# A nanobody against an aspartate carbamoyltransferase catalytic chain

The target is the aspartate carbamoyltransferase catalytic chain from Burkholderiaceae, possibly just one domain of it.

Target sequence: MASKVQATPLTQQEFLREAMTTLGMTRAEFAKRISVPIKTLDKWLAPNDTSDFRNMPDVVWAYVREILEWDKKNA

Starting nanobody: EVQLVESGGGLVQPGRSLTLSCAASGFTLRLYATGWYRQAPGKQRELVAAIENGEIKYADSVKGRFTISRDNAKNSIYLQMNSLRPEDTALYYCAAGTDISRPDYWGQGTQVTVSS

In silico complex, binder last:
């Protein structure tokens, strides 16, 4: 039964970093692309155990995925 | 081209287990909402399990019995189905998209039949 990979969802930080890498964008470029202040993006990127950390709303997760889909279709 | 291909369905007796597999090509599964739907004859398709927004979710009817997992190296998701019941009989679909409640991509489905 043991698998070499368990069902661990990407963390918020991992998701954002992977999205930026996939899109070829810096933090500043990505913040602009998703229409948020860079300070907000940095809070979403902050480690969970810090006071700077903020949960990313579900609508932002979906919006980033839509951007990834758009980029893929128009590449 | 985006494709999702399911496998692992079959006929099993109640109380037994099956593992379903879904291999994705043409996109990176871990960045998308992914999951398993099922549809029994005469019923609407229903979400069974999902990986979305940093969380794993299950339908109430399968909690504790089904486990969704992902292998990023194989770009695949799985559904481990334990303690199968006749009510689990359905065509099982792998699904993916930007929002799992409205998936953009579907597999062809794999039949699971739980019967004495």
């Amino acid at each position: 039964m043991a698998s070499k990979v368990q069902a661990t969802p990407l963390t918020q930080q991992e998701f954002l970093r992977e999205a930026m890498t996939t899109l070829g964008m810096t933090r500043a470029e990505f913040a602009k692309r998703i229409s948020v202040p860079i300070k907000t993006l940095d809070k979403w990127l902050a480690p969970n155990d810090t006071s700077d950390f903020r949960n990313m709303p579900d609508v932002v997760w979906a919006y980033v995925r839509e951007i990834l889909e758009w980029d893929k279709k128009n590449a | 081209e985006v494709q999702l291909v399911e496998s692992g369905g079959g006929l099993v007796q109640p109380g037994r287990s099956l593992t379903l597999s879904c291999a994705a090509s043409g996109f990176t599964l871990r960045l998308y909402a992914t999951g398993w739907y099922r549809q029994a004859p005469g019923k609407q398709r229903e979400l069974v399990a999902a990986i979305e927004n940093g969380e794993i979710k299950y339908a109430d009817s399968v909690k504790g019995r089904f486990t969704i997992s992902r292998d990023n190296a194989k770009n695949s998701i799985y559904l481990q189905m334990n303690s199968l019941r006749p009510e689990d009989t359905a065509l099982y679909y792998c699904a993916a998209g930007t929002d799992i409640s409205r998936p953009d991509y579907w597999g062809q489905g794999t039949q699971v039949t739980v019967s004495s």

The site comprises the target's N-terminal loop, Met1 to Leu10, and helical surfaces spanning Glu14 to Thr22 and Asp58 to Lys72. Numbering runs sequentially along each chain and follows no antibody scheme. All structures and binding outcomes here are computed, and none is measured. Each variant is built on, and compared with, the best design so far, which I call the template.

## The N-terminal loop and neighbouring helices

With Thr28Asn and Ile51Phe, predicted binding improves greatly. Binder position 28 has no stable contact before or after. In CDR2, Ile51 rests on target Pro9, whereas Phe51 covers both Thr8 and Pro9. Framework Arg70 also gains packing against target Gln6 and Leu10 and a hydrogen bond to the Pro9 backbone. Aromatic rings stack well on proline, so I suspect the phenylalanine, although the edits are not separated. Both enter the template.

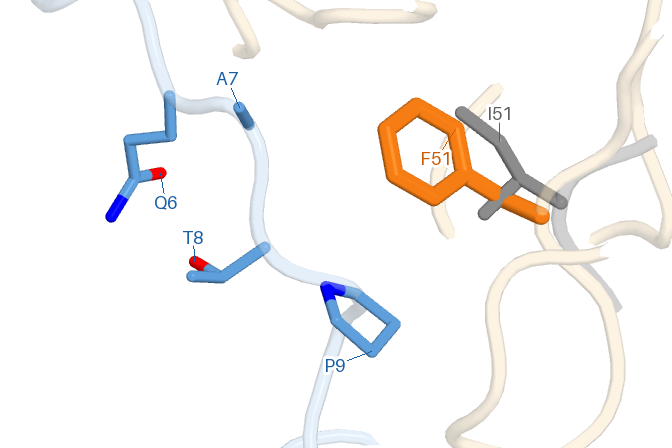
Ile51Phe beside target Gln6, Thr8 and Pro9, with the old side chain gray, the new one orange and the target residues blue. In every panel, a dashed line is a polar contact in that particular model; some don't hold up in repeat predictions, and the text doesn't count them.

Incorporating Gly97Asp and Thr98Trp is expected to reduce affinity sharply. In CDR3, Gly97 grazes target Arg65, while Thr98 packs against and hydrogen-bonds with Arg65 and Glu66. The variant has no reliable pose. An aspartate might in principle pair with the arginine, but there may be no room for these larger side chains.

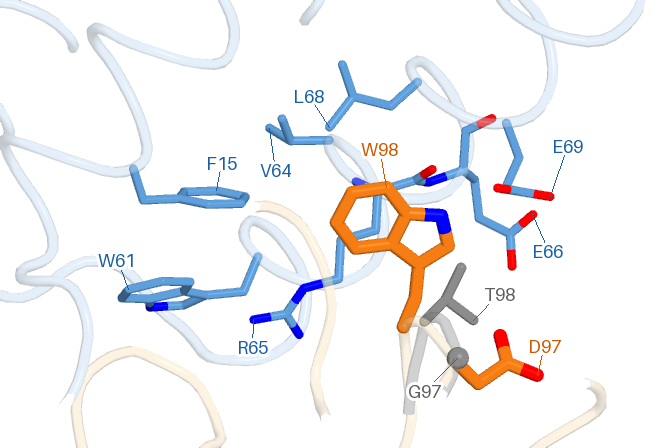
Gly97Asp and Thr98Trp overlaid on the template's pose, near target Trp61, Arg65 and Glu66.

The predicted outcome of Phe27Met with Phe51Pro is a large loss of binding. The template's Phe27 lies against target Lys72, and its Phe51 against Thr8 and Pro9. The variant cannot be placed with confidence. It gives up both rings, and proline may also distort the backbone leading into CDR2.

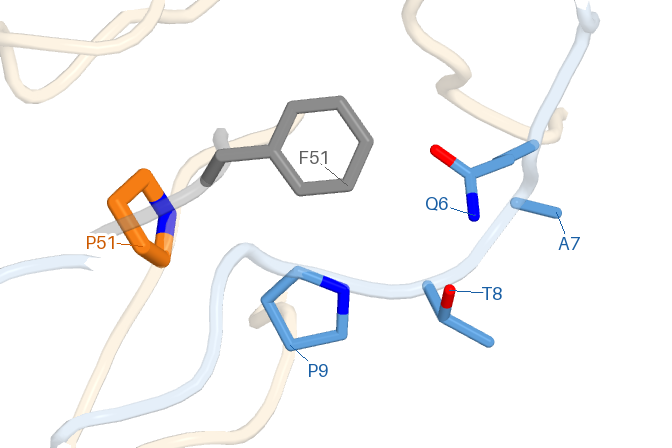
Phe51Pro overlaid on the template's pose, beside target Thr8 and Pro9.

The Tyr32Leu, Gly54Phe variant is predicted to bind far worse. Binder Tyr32 leans on target Glu69 and hydrogen-bonds to it, and Gly54 skims target Pro9, Leu10 and Trp61. No trustworthy pose emerges. A leucine side chain cannot supply that hydrogen bond, and phenylalanine may crowd the space beside the glycine.

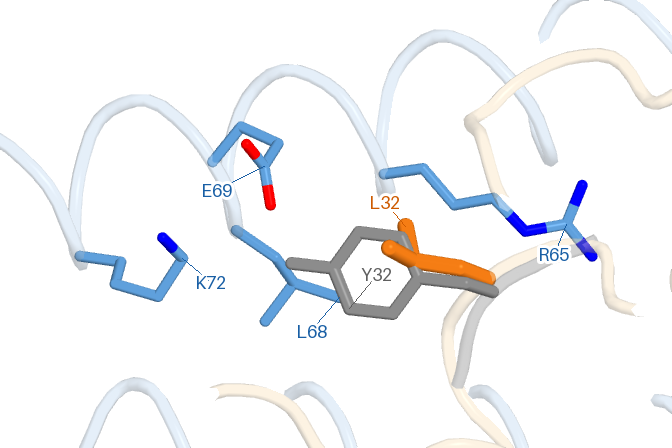
Tyr32Leu overlaid on the template's pose, near target Arg65, Glu69 and Lys72.

## CDR1 and the helical face

I'd call Arg30Ala, Thr34Ser and Asp104Ser together a winner for predicted binding. Binder Arg30 packs against target Leu10 and Glu18 and forms a salt bridge with the latter, while Ala30 merely brushes Leu10. However, binder Asn28 now hydrogen-bonds to Glu18, and framework Tyr78 meets target Val5, though framework Ala73 leaves Met1. Positions 34 and 104 have no lasting contact either way. Perhaps removing the long arginine lets Asn28 reach the glutamate, but no edit can take sole credit. All three join the template.

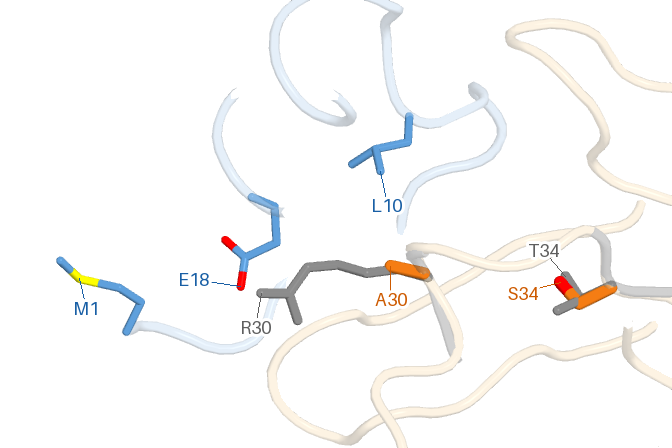
Arg30Ala and Thr34Ser with target Met1, Leu10 and Glu18.

As for Leu31Ile with Tyr32Ala, modelled binding suffers. Binder Leu31 nestles among target Phe15, Glu18, Ala19 and Leu68, with a backbone hydrogen bond to Arg65. Ile31 keeps all of this except Ala19, while Ala32 loses Glu69 and only grazes Arg65. Target Lys72 trades a hydrogen bond with binder Tyr105 for one with the Gly26 backbone. The thinner contact at positions 31 and 32 probably explains the loss.

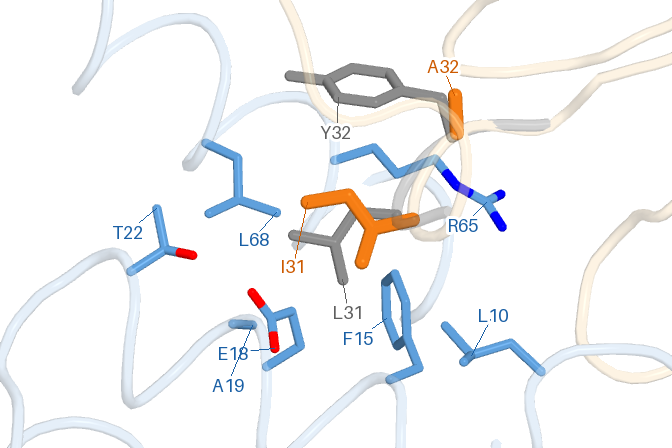
Leu31Ile and Tyr32Ala with target Phe15, Ala19, Arg65 and Leu68.

Introducing Leu31Phe and Phe51Ile is predicted to cut affinity severely. These edits enlarge the residue in the hollow by target Phe15 and Leu68 and remove the ring from Thr8 and Pro9. No dependable pose remains. Since the starting design docks with Ile51, I suspect Phe31 overfills the hollow.

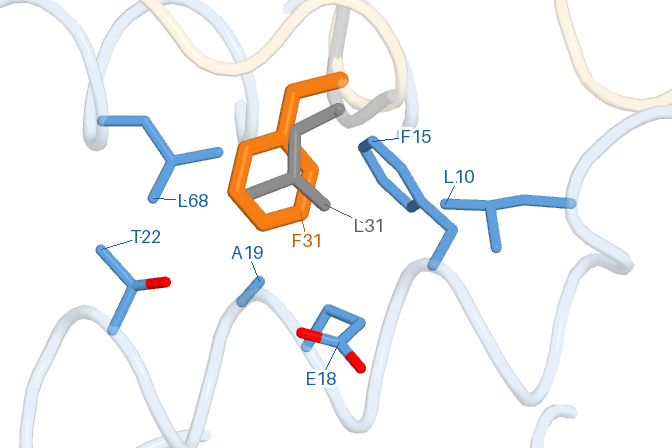
Leu31Phe among target Phe15, Glu18, Ala19 and Leu68.

The computed result of Leu31Tyr, Tyr32Phe and Phe51Gly is a heavy loss of engagement. The pose is uncertain, so I can only reason from the template. Tyr31 brings bulk and a hydroxyl to a largely hydrophobic patch, Phe32 lacks the hydroxyl for target Glu69, and Gly51 has no side chain to offer Pro9.

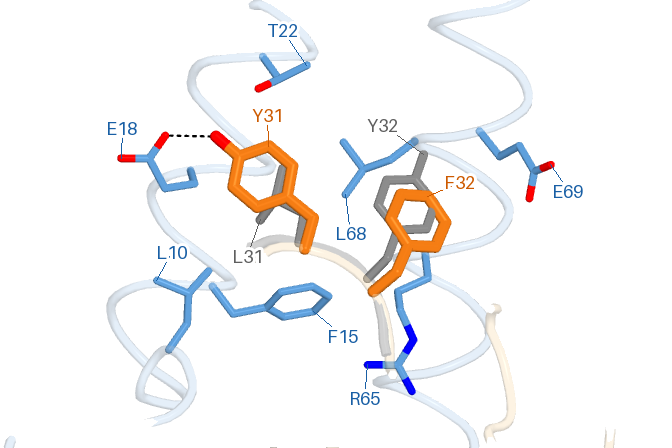
Leu31Tyr and Tyr32Phe with target Phe15, Leu68 and Glu69.

## CDR1 and CDR2 around target Phe15 and Trp61

The variant carrying Leu31Trp, Asn53Trp and Ile56Val is modelled as binding much worse. In the template, Asn53 hydrogen-bonds to target Asp58 and Arg65 and rests against Trp61, while Ile56 covers Thr8 and Pro9. There is no convincing new pose. Asparagine's amide can both donate and accept hydrogen bonds, which tryptophan cannot match, and Trp31 may be too large for the leucine's hollow.

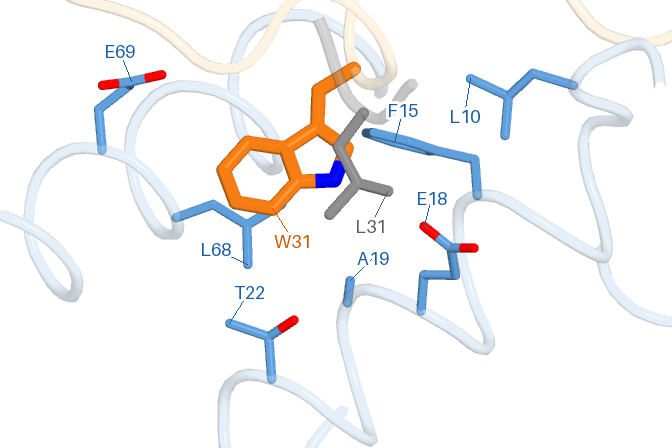
Leu31Trp among target Phe15, Glu18, Thr22 and Leu68.

I'd call Leu31Tyr, Asn53Tyr and Thr98Ser a big loser for predicted binding. Again the complex is not confidently modelled. Rings replace the leucine by target Phe15 and the compact amide between Asp58 and Arg65. Ser98 keeps a hydroxyl but drops a methyl that may help pack against target Arg65 and Glu66. Any of these could contribute.

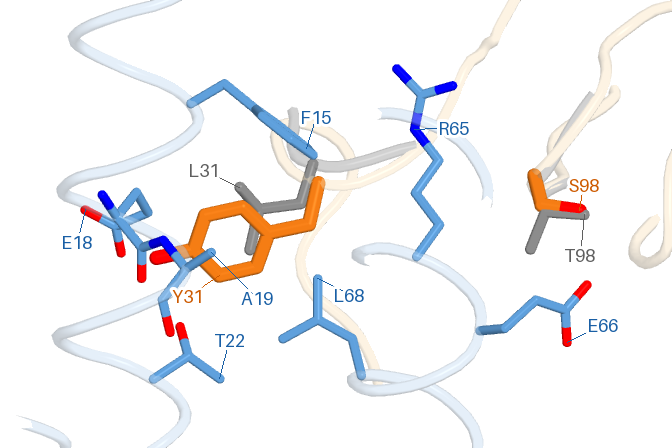
Leu31Tyr and Thr98Ser overlaid on the template's pose, near target Phe15, Arg65, Glu66 and Leu68.

With Gly54Ile and Glu55Phe, predicted binding suffers badly. Ile54 packs against target Trp61, which the glycine only skims, and Phe55, like Glu55, hardly reaches Pro9. Meanwhile, hydrogen bonds disappear from binder Asn28 to target Glu18, from Asn53 to Asp58, and from the Thr98 backbone to Arg65. My reading is that the added bulk shifts the binder off its polar partners.

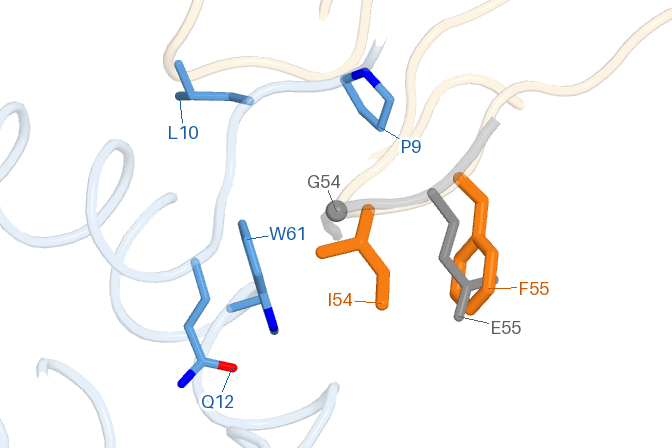
Gly54Ile and Glu55Phe beside target Pro9, Leu10 and Trp61.

## Target Glu18, Glu69 and their surroundings

Incorporating Tyr32Phe and Phe51Ile is expected to lower affinity greatly. Phe32 packs against target Arg65 and Glu69 without the tyrosine's hydrogen bond, and Ile51 holds Pro9 but loses Thr8. Binder Phe27, Asn28 and Ser69 also lose their contacts with target Lys72, Glu18 and Ala7, respectively. New contacts from binder Gly26 to Lys72 and Ala30 to Leu10 apparently do not compensate for loosening both the helix and the loop.

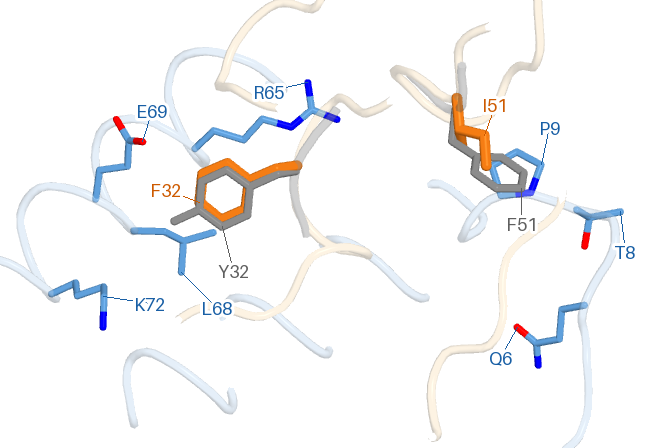
Tyr32Phe and Phe51Ile with target Thr8, Pro9, Arg65 and Glu69.

The outcome of Leu31Glu with Glu55Arg is a loss in computed binding. Arg55 forms a salt bridge with target Asp58, where Glu55 only brushes Pro9. Glu31 packs against target Glu18, Thr22 and Leu68 and hydrogen-bonds to Thr22, but it gives up Phe15, Ala19 and the backbone bond to Arg65. It also puts a negative charge beside Glu18. Those costs plausibly outweigh the new bridge.

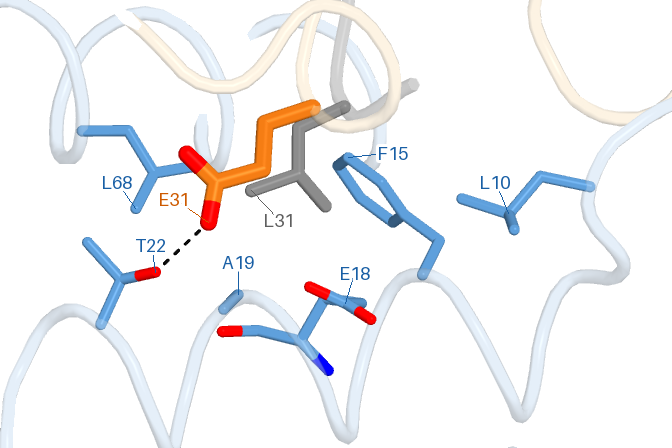
Leu31Glu among target Phe15, Glu18, Thr22 and Leu68.

The Tyr32Arg, Glu55Trp variant is predicted to bind far more weakly. Arginine would complement the charge of target Glu69, but it may not reproduce the way the rigid tyrosine both packs and hydrogen-bonds there. Trp55 adds bulk at a position that scarcely meets target Pro9. Without a reliable pose, the cause stays open.

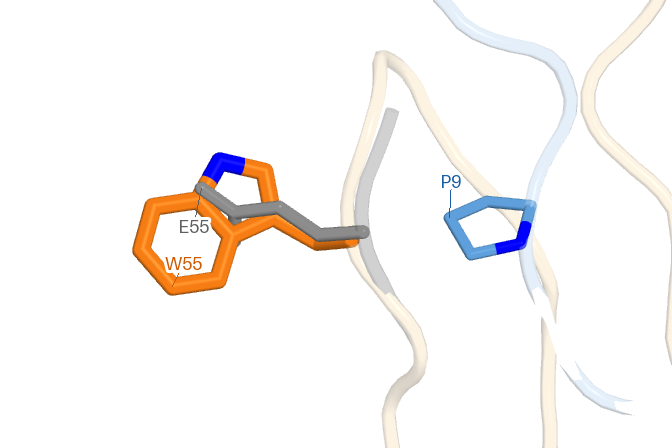
Glu55Trp overlaid on the template's pose, beside target Pro9.

I'd call Tyr32Arg, Asn53Phe and Ser101Gly a major setback for modelled binding. Binder Ser101 has no persistent contact, but the other edits remove the side chains that hydrogen-bond to target Glu69, Asp58 and Arg65. That seems the likelier cause, though the variant's placement is too uncertain to confirm it.

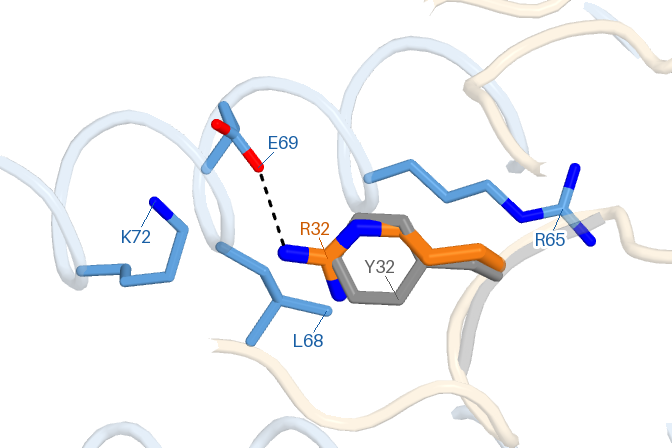
Tyr32Arg near target Arg65, Glu69 and Lys72.

In the case of Ala30Trp, Tyr32Ala and Ala33Trp, predicted binding declines. The tryptophans find little to hold: Trp30 grazes target Leu10 and Glu18, and Trp33 skims Arg65, hardly more than the alanines do. Ala32 again abandons Glu69. Binder Asn28 and Arg70 lose hydrogen bonds to target Glu18 and Gln6, and Phe51 slips off Thr8. Nearby bulk seems a poor substitute for the tyrosine.

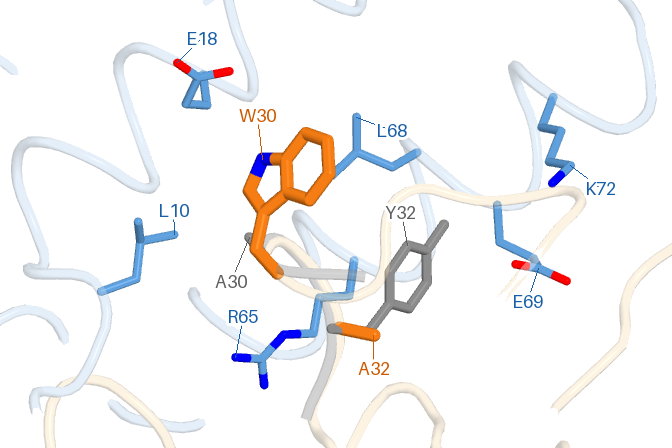
Tyr32Ala and Ala30Trp with target Leu10, Glu18, Arg65 and Glu69.

Introducing Ala30Arg, Tyr32Phe and Phe51Ile is expected to reduce affinity steeply. The hydroxyl for target Glu69 and the ring over Thr8 and Pro9 are both gone, and no credible pose remains. Tyr32Phe with Phe51Ile already fares badly but keeps a pose, so restoring Arg30, once salt-bridged to target Glu18, offers no rescue and may unsettle the complex further.

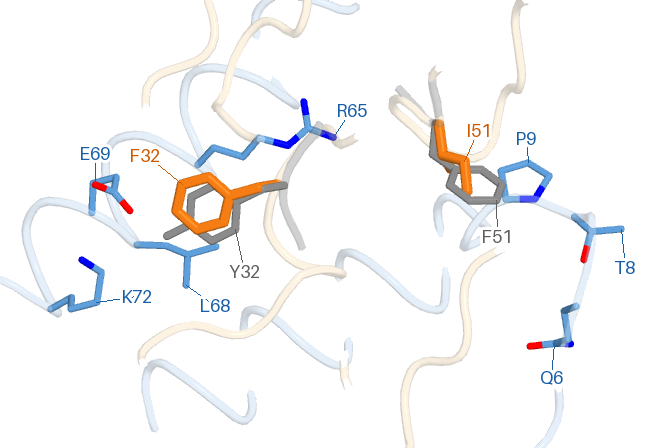
Tyr32Phe and Phe51Ile overlaid on the template's pose, near target Thr8, Pro9 and Glu69.

## The whole interface

The best design carries Thr28Asn, Arg30Ala, Thr34Ser, Ile51Phe and Asp104Ser, and is predicted to bind far better than the starting nanobody.

Final sequence: EVQLVESGGGLVQPGRSLTLSCAASGFNLALYASGWYRQAPGKQRELVAAFENGEIKYADSVKGRFTISRDNAKNSIYLQMNSLRPEDTALYYCAAGTDISRPSYWGQGTQVTVSS

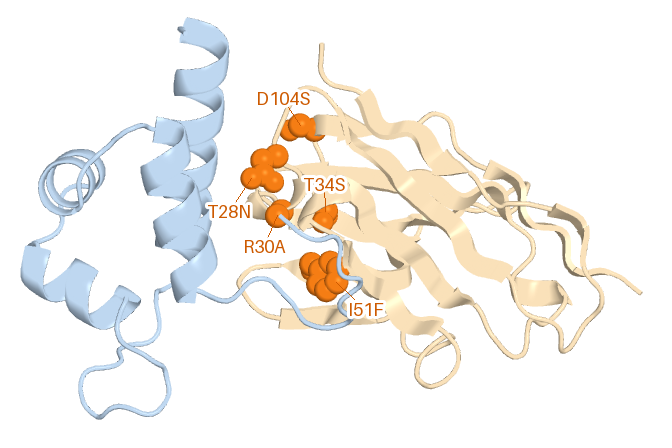
The final complex, with the target pale blue, the binder pale orange and side chains that differ from the start as orange spheres.

The predictions favor a binder that holds the target's N-terminal loop and its helices at once. Because the edits come in groups, the preferences at single positions are inferences. Along the loop, they point to an aromatic Phe51 and an aliphatic Ile56 over target Thr8 and Pro9, supported by framework Ser69, Arg70, Asp71, Ala73 and Tyr78.

On the helices, they favor a medium-sized hydrophobic Leu31 by target Phe15 and Leu68, the ring and hydroxyl of Tyr32 at Glu69, a compact polar Asn53 between Asp58 and Arg65, and a small Thr98 at Arg65 and Glu66. Binder Asn28 serves target Glu18 alongside a small Ala30, while Phe27 and Tyr105 cover the edge around target Lys72.

They argue against aromatic or acidic residues at binder position 31, rings at 53, added bulk at 54, 97 or 98, and replacing Tyr32 or Phe51. A new salt bridge or packing contact does not appear to pay when it costs these existing interactions.